Side-chain changes in a nanobody against a plasmid maintenance system killer protein

The surface covered by the binder comprised a helical face, an exposed strand and adjoining loops of the target, a plasmid maintenance system killer protein from the Terrabacteria group. All structures and binding outcomes described here were computed by prediction, not measured.

Target sequence: MAFERQAYKRLDILEAAPNKEALMQLPSNRFEALSGDRKGQYSIRINNKWRICFNWPDDSPTPFNIEIVDYH

Starting nanobody sequence: QVQLVESGGGLVQAGDSLRLSCAASGRTSRTQAMAWFRQAPGKEREFVAAIGLSSGSTYYADSVRGRFTISKDNAKNTVNLRMNSLKSEDTAIYYCAAGRAIVRDGVQPPSLMEYWGQGTQVTVSS

Modelled complex:
């Protein structure tokens, strides 16, 4: 229940953002650019355990490949 | 606004194969995942398989891995579940579901699925 509510809140924030720069401006997102085999992906925080990962290249109007990941 | 209709269920013998289909209508760019769940009598609904609609990534419950294959046809807005080597414990109502995100490398919680089909019965006799 709490995870679902937290996840939907963060998904709403992602969907409402006009670009990834807007995500960076909200500190609770804890926005990160990913590296290594996930280079080109970004993440925003759901809680201490979970994040939302996605692709958002500069020429895309919306994010895609939206996944919830366990952040070790 | 998103409607899901399952088809392909039926009565089969152990060892048989079945193919389930899920037709989606009203699907939006917001829909990022589709999944199959199942529920046997007296049990909780359990995750079977999921596919990311953008990435094509697939995930399976341990109990079906190697026997079931989920696939998508974006042109037809359908998701399919090919079920091989069916066992009596596969007997259940199978539900198609759609959600806004997929959990990477894991079981998909039913609570992350926004839309559900009405289900199709699969019965596997021994």

Residues were numbered sequentially along each chain, without an antibody numbering scheme. The target's helical face presented Phe3, Tyr8 and Leu11 alongside the acidic Glu4, Asp12 and Glu15, while its loop residues Asn65 and Ile66 led into the strand of Glu67, Ile68 and Val69. The binder's CDR3 spanned helix and strand, with CDR1 and CDR2 alongside. Each mutant was made from, and compared with, the best design so far (the current lead).

1. What R100P produced was weaker predicted binding. In CDR3, Arg100 had formed salt bridges with target Asp12 and Glu15 and a hydrogen bond to the Leu11 backbone. Proline kept only the packing against target Tyr8 and Leu11, suggesting that this acidic patch favored a positively charged partner.

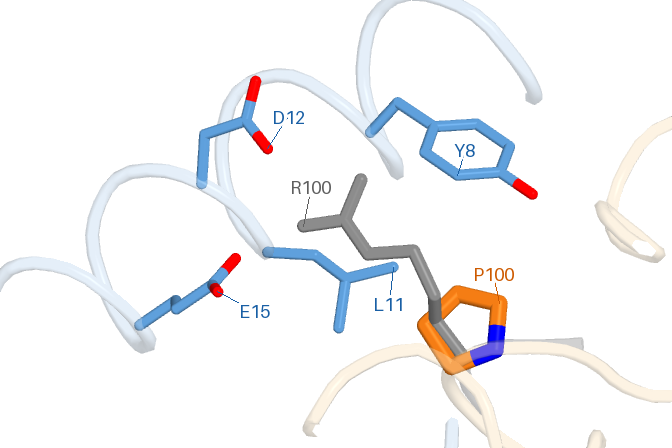
R100P beside target Tyr8, Leu11, Asp12 and Glu15, with the old side chain gray, the new one orange and target residues blue. Only one of the repeated predictions is pictured each time, with dashes for its possible hydrogen bonds; only those that persist from model to model count as bonds in the text.

2. The change modeled here was R30S, and it appeared to leave binding unaffected. Serine in CDR1 gave up the arginine's packing and salt bridge with target Glu15 and made no lasting contact. That bridge seemed dispensable, perhaps because binder Arg100 also paired with Glu15.

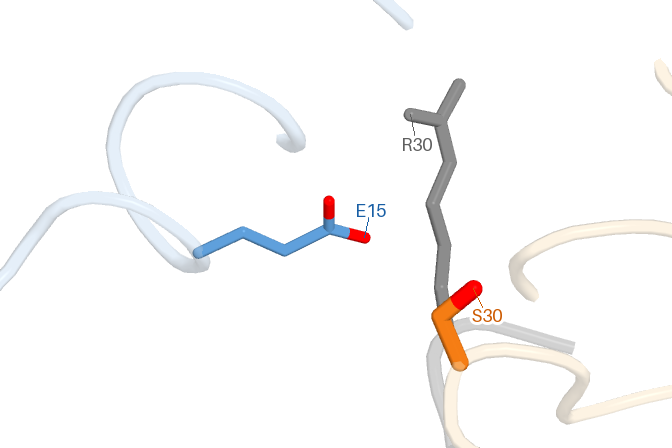
R30S near target Glu15.

3. The binder with S54N was predicted to be comparable to the current lead. Ser54 in CDR2 had hydrogen-bonded to and rested against target Asn65, whereas asparagine only grazed it. These serine contacts apparently contributed little.

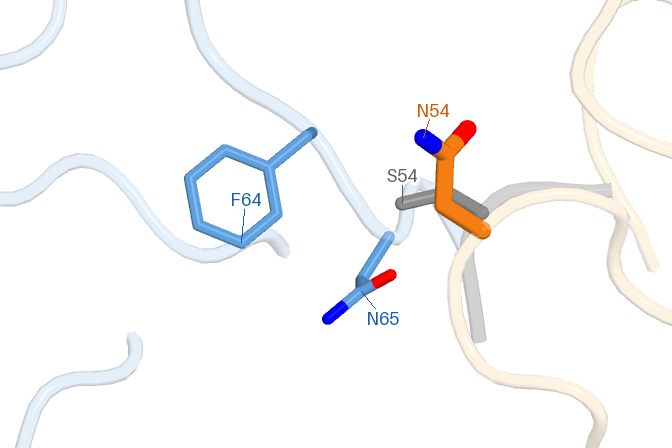
S54N near target Phe64 and Asn65.

4. With R100W, predicted affinity was lowered relative to the current lead. Tryptophan lay against target Leu11, Leu14, Glu15 and Ile66 but, like proline, formed no salt bridges. A broad nonpolar surface seemed a poor substitute for charge pairing here.

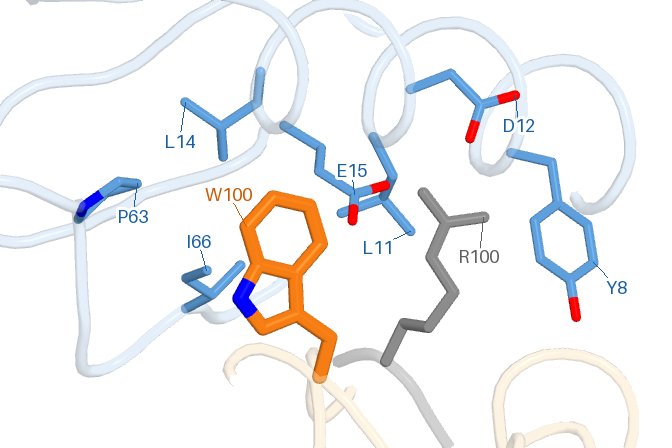
R100W among target Leu11, Asp12, Leu14, Glu15 and Ile66.

5. The predicted effect of G52N on target engagement was an improvement. Gly52 in CDR2 had made no persistent contact, while asparagine hydrogen-bonded to both target Asn65 and Glu67. An amide can donate and accept hydrogen bonds, which plausibly suited this polar pair. The mutant became the current lead.

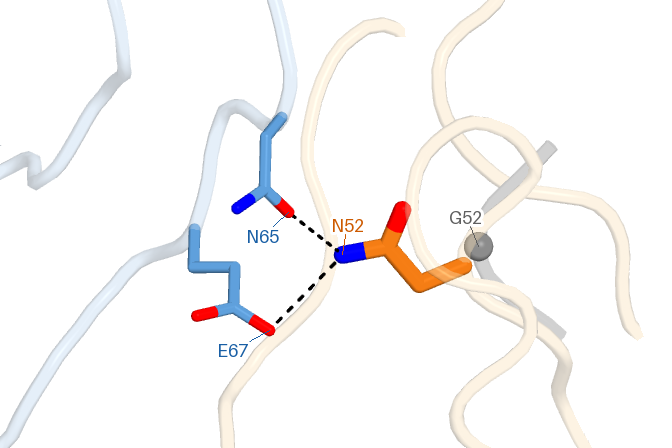
G52N beside target Asn65 and Glu67.

6. The Q32L mutant fell far below the current lead in modeled binding. Leucine in CDR1 still touched target Ile66 but could not reproduce the glutamine's hydrogen bond to the backbone of target Asn65. Binder Asn52 also lost its bond to Asn65, so the nonpolar side chain may have disturbed a shared polar network.

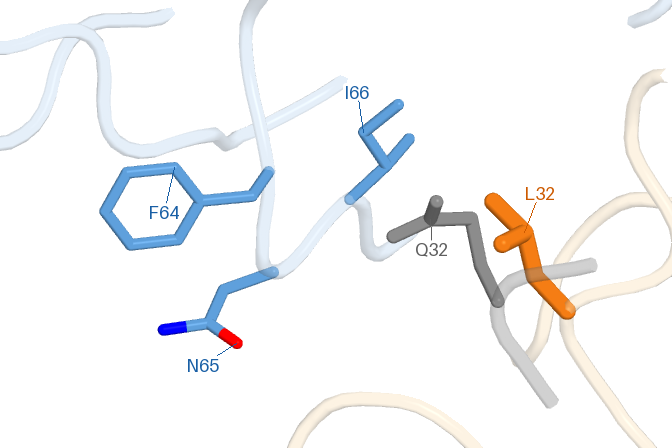
Q32L beside target Phe64, Asn65 and Ile66.

7. What N52D+R104S produced was much weaker predicted binding. Asp52 lost the hydrogen bonds to target Asn65 and Glu67, and its charge may have been repelled by the latter. In CDR3, Ser104 retained backbone pairing with target Ile68 but lost the Glu67 salt bridge and Val69 packing. The cost of each change could not be separated.

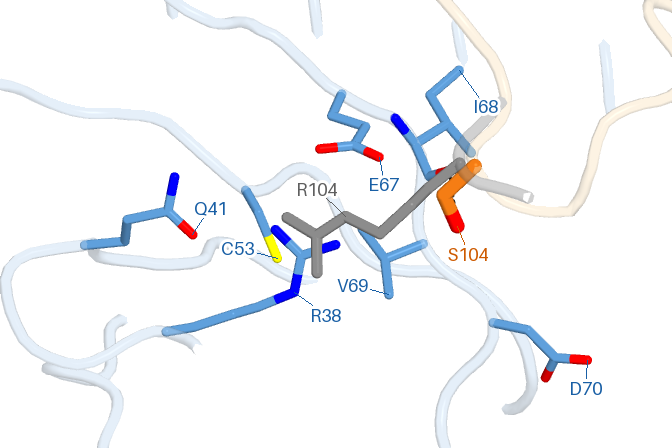
R104S near target Arg38, Glu67, Ile68 and Val69.

8. The pair modeled here was T31I+Q32N, and it appeared to enhance binding. Position 31 in CDR1 made no sustained target contact before or after. The shorter Asn32 rested against target Asn65 and hydrogen-bonded to the Ile66 backbone, reversing the glutamine's arrangement. This may have been a better fit, although neither change was tested alone. Both were carried forward into the current lead.

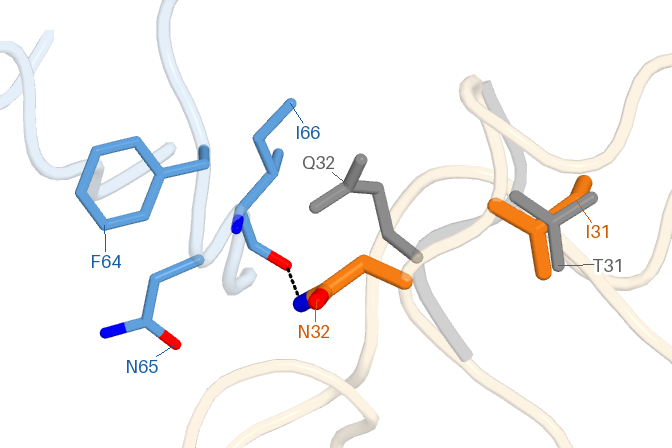
T31I+Q32N near target Phe64, Asn65 and Ile66.

9. The binder with R30Y+N32D was predicted to be far weaker than the current lead. Tyr30 lay against target Glu15 in place of the salt bridge, and Asp32 hydrogen-bonded to the backbone of target Asn65 and Ile66. These contacts did not readily explain the decline. Together the changes made CDR1 more negative near an acidic surface, which may have been unfavorable.

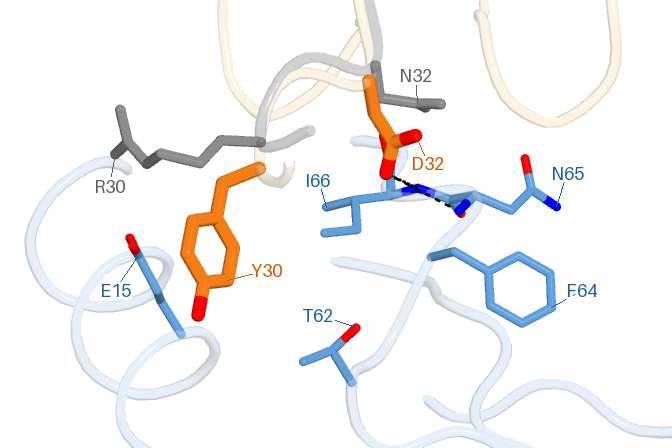
R30Y+N32D near target Glu15, Asn65 and Ile66.

10. With I102F, predicted affinity was raised relative to the current lead. Like isoleucine, phenylalanine at this CDR3 position formed backbone hydrogen bonds with target Ile66 and Ile68 and lay against Glu67. The ring may have covered the strand more fully, but the unchanged contacts left the gain unexplained. This mutant became the current lead.

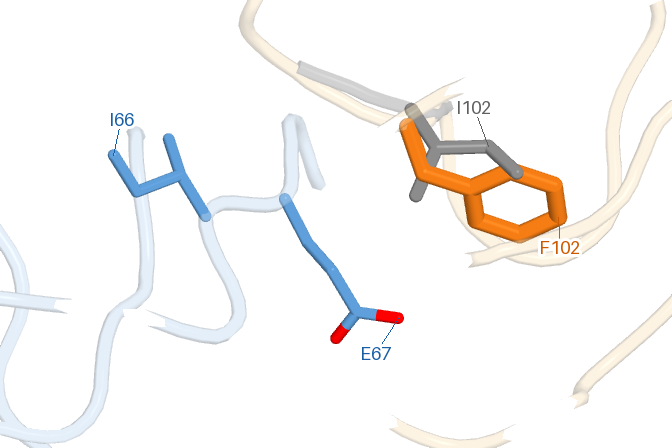
I102F beside target Ile66 and Glu67.

11. The predicted effect of R104K on target engagement was negligible. Lysine kept the backbone pairing with target Ile68 and the packing on Val69, and remained near the like-charged Arg38. It lost the salt bridge with target Glu67, which therefore seemed unnecessary.

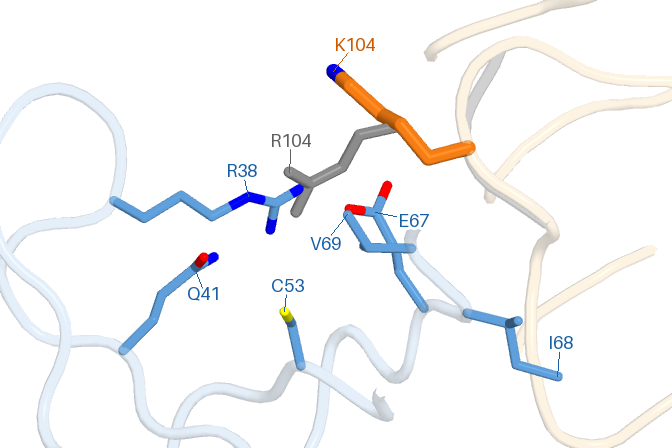
R104K near target Arg38, Glu67, Ile68 and Val69.

12. The N32T mutant paralleled the current lead in modeled binding. Threonine preserved the hydrogen bond to the backbone of target Ile66 and touched both Asn65 and Ile66. A small, uncharged hydroxyl side chain apparently served as well as the amide.

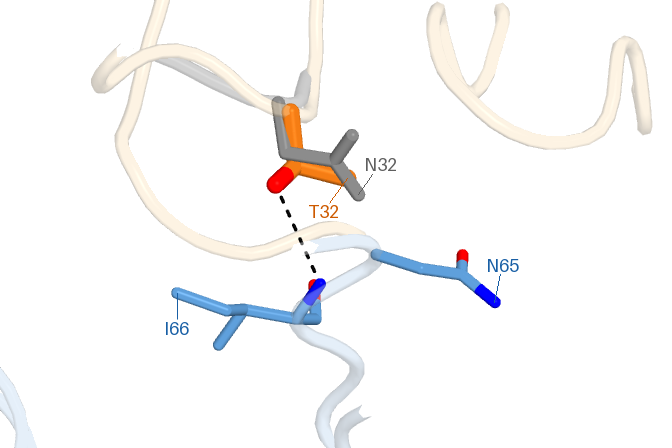
N32T beside target Asn65 and Ile66.

13. What S111I produced was essentially unaltered predicted binding. Isoleucine in CDR3 lost the serine's hydrogen bond to target Glu4 but still leaned on that residue. The bond from the binder's backbone to target Tyr8 persisted, suggesting that the serine hydroxyl mattered little.

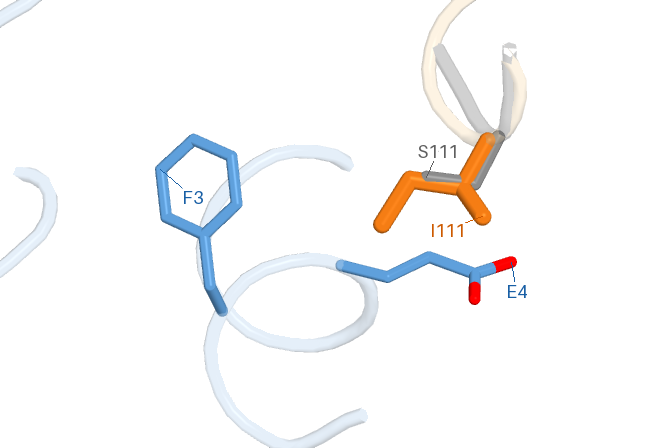
S111I near target Phe3 and Glu4.

14. The pair modeled here was R30K+F102G, and it appeared to impair binding severely. Lys30 maintained the salt bridge with target Glu15. Gly102 kept its backbone bond to target Ile68 but lost the one to Ile66, along with the packing on Glu67. Because position 30 had tolerated serine, the flexible glycine was the likelier cause, though it was not tested alone.

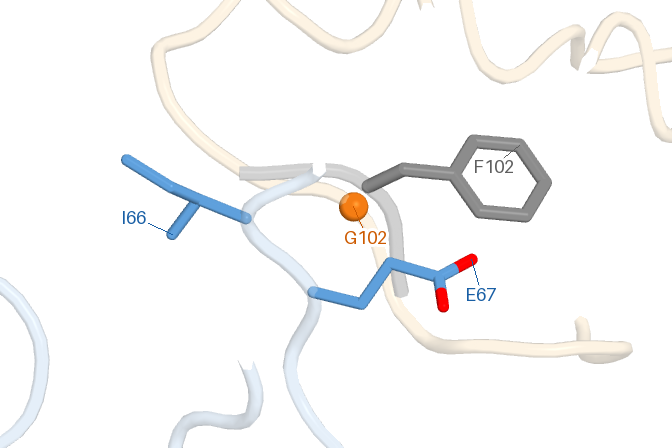
F102G beside target Ile66 and Glu67.

15. The binder with S111D was predicted to be on a par with the current lead. Aspartate lost the hydrogen bond to target Glu4 and placed a like charge beside it, yet the backbone bond to target Tyr8 remained. This again suggested a position indifferent to its side chain.

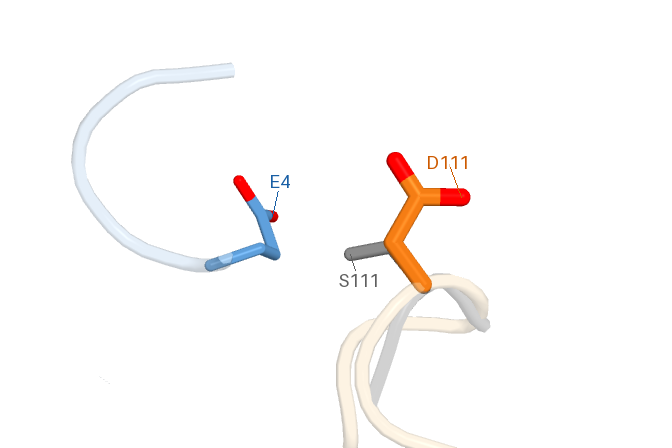
S111D beside target Glu4.

16. With R104W+S111L, predicted affinity was neither raised nor lowered appreciably. Trp104 kept the packing on target Glu67 and Val69 and the Ile68 backbone pairing, shedding both the salt bridge and the like-charge approach to Arg38. Leu111 touched target Met1 and Glu4 and traded away the Glu4 hydrogen bond, while its backbone still bonded to Tyr8. Both positions seemed permissive, although opposing effects could have cancelled.

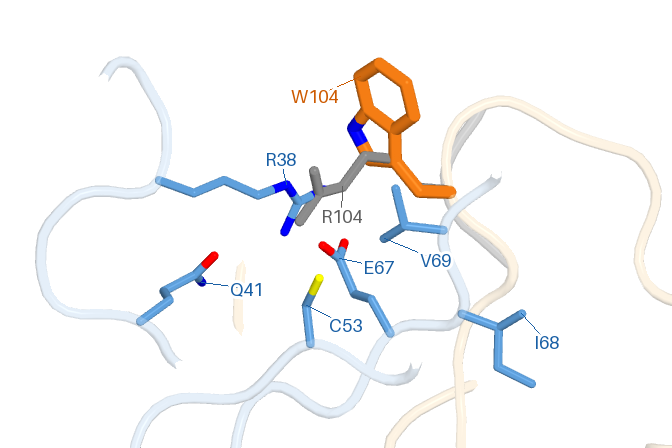
R104W near target Arg38, Glu67, Ile68 and Val69.

17. The predicted effect of V103Y on target engagement was a reduction. Val103 in CDR3 had only brushed target Trp50 and Ile68, whereas tyrosine pressed against both and reached Phe3. The added contacts did not account for the decline, though the large ring may have crowded this hydrophobic patch.

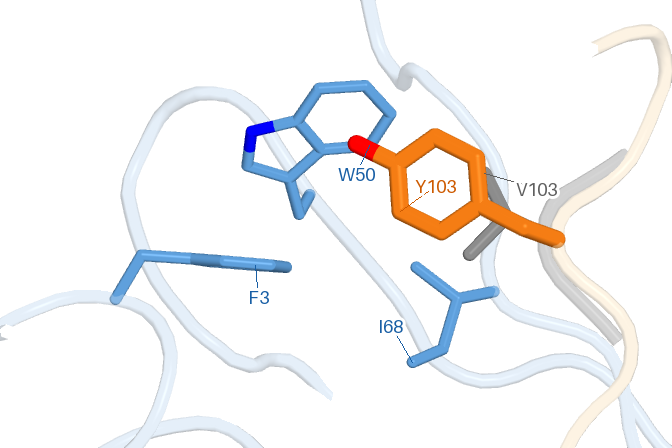
V103Y among target Phe3, Trp50 and Ile68.

The best design overall was mutant 10, which carried T31I+Q32N+G52N+I102F. It was predicted to bind far better than the starting nanobody, with a confidently modeled interface.

Final nanobody sequence: QVQLVESGGGLVQAGDSLRLSCAASGRTSRINAMAWFRQAPGKEREFVAAINLSSGSTYYADSVRGRFTISKDNAKNTVNLRMNSLKSEDTAIYYCAAGRAFVRDGVQPPSLMEYWGQGTQVTVSS

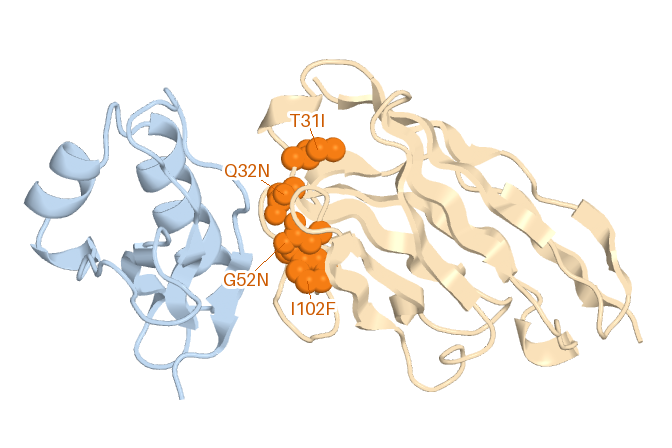
The final complex, with the target pale blue, the binder pale orange and side chains differing from the start shown as orange spheres.

Taken together, the predictions favored a binder whose CDR3 paired with the target's strand through the backbone of positions 102 and 104. Phenylalanine was preferred over isoleucine at 102, next to Ala101, which nestled among target Leu11 and Ile66 to Ile68. On the helix, the predictions favored Arg100 opposite target Asp12 and Glu15, while binder Leu112 and Glu114, never varied, covered Tyr8. Around target Asn65, Ile66 and Glu67, they favored uncharged hydrogen-bonding side chains: asparagine at binder position 52 and asparagine or threonine at 32, the latter two assessed alongside Ile31.

Binder positions 30, 54, 104 and 111 each accepted at least one replacement, so not every salt bridge or hydrogen bond appeared to matter. The predictions argued against proline or tryptophan at 100, leucine at 32 and tyrosine at 103. Less certainly, because these came only in paired changes, they also disfavored glycine at 102 and aspartate at 32 or 52.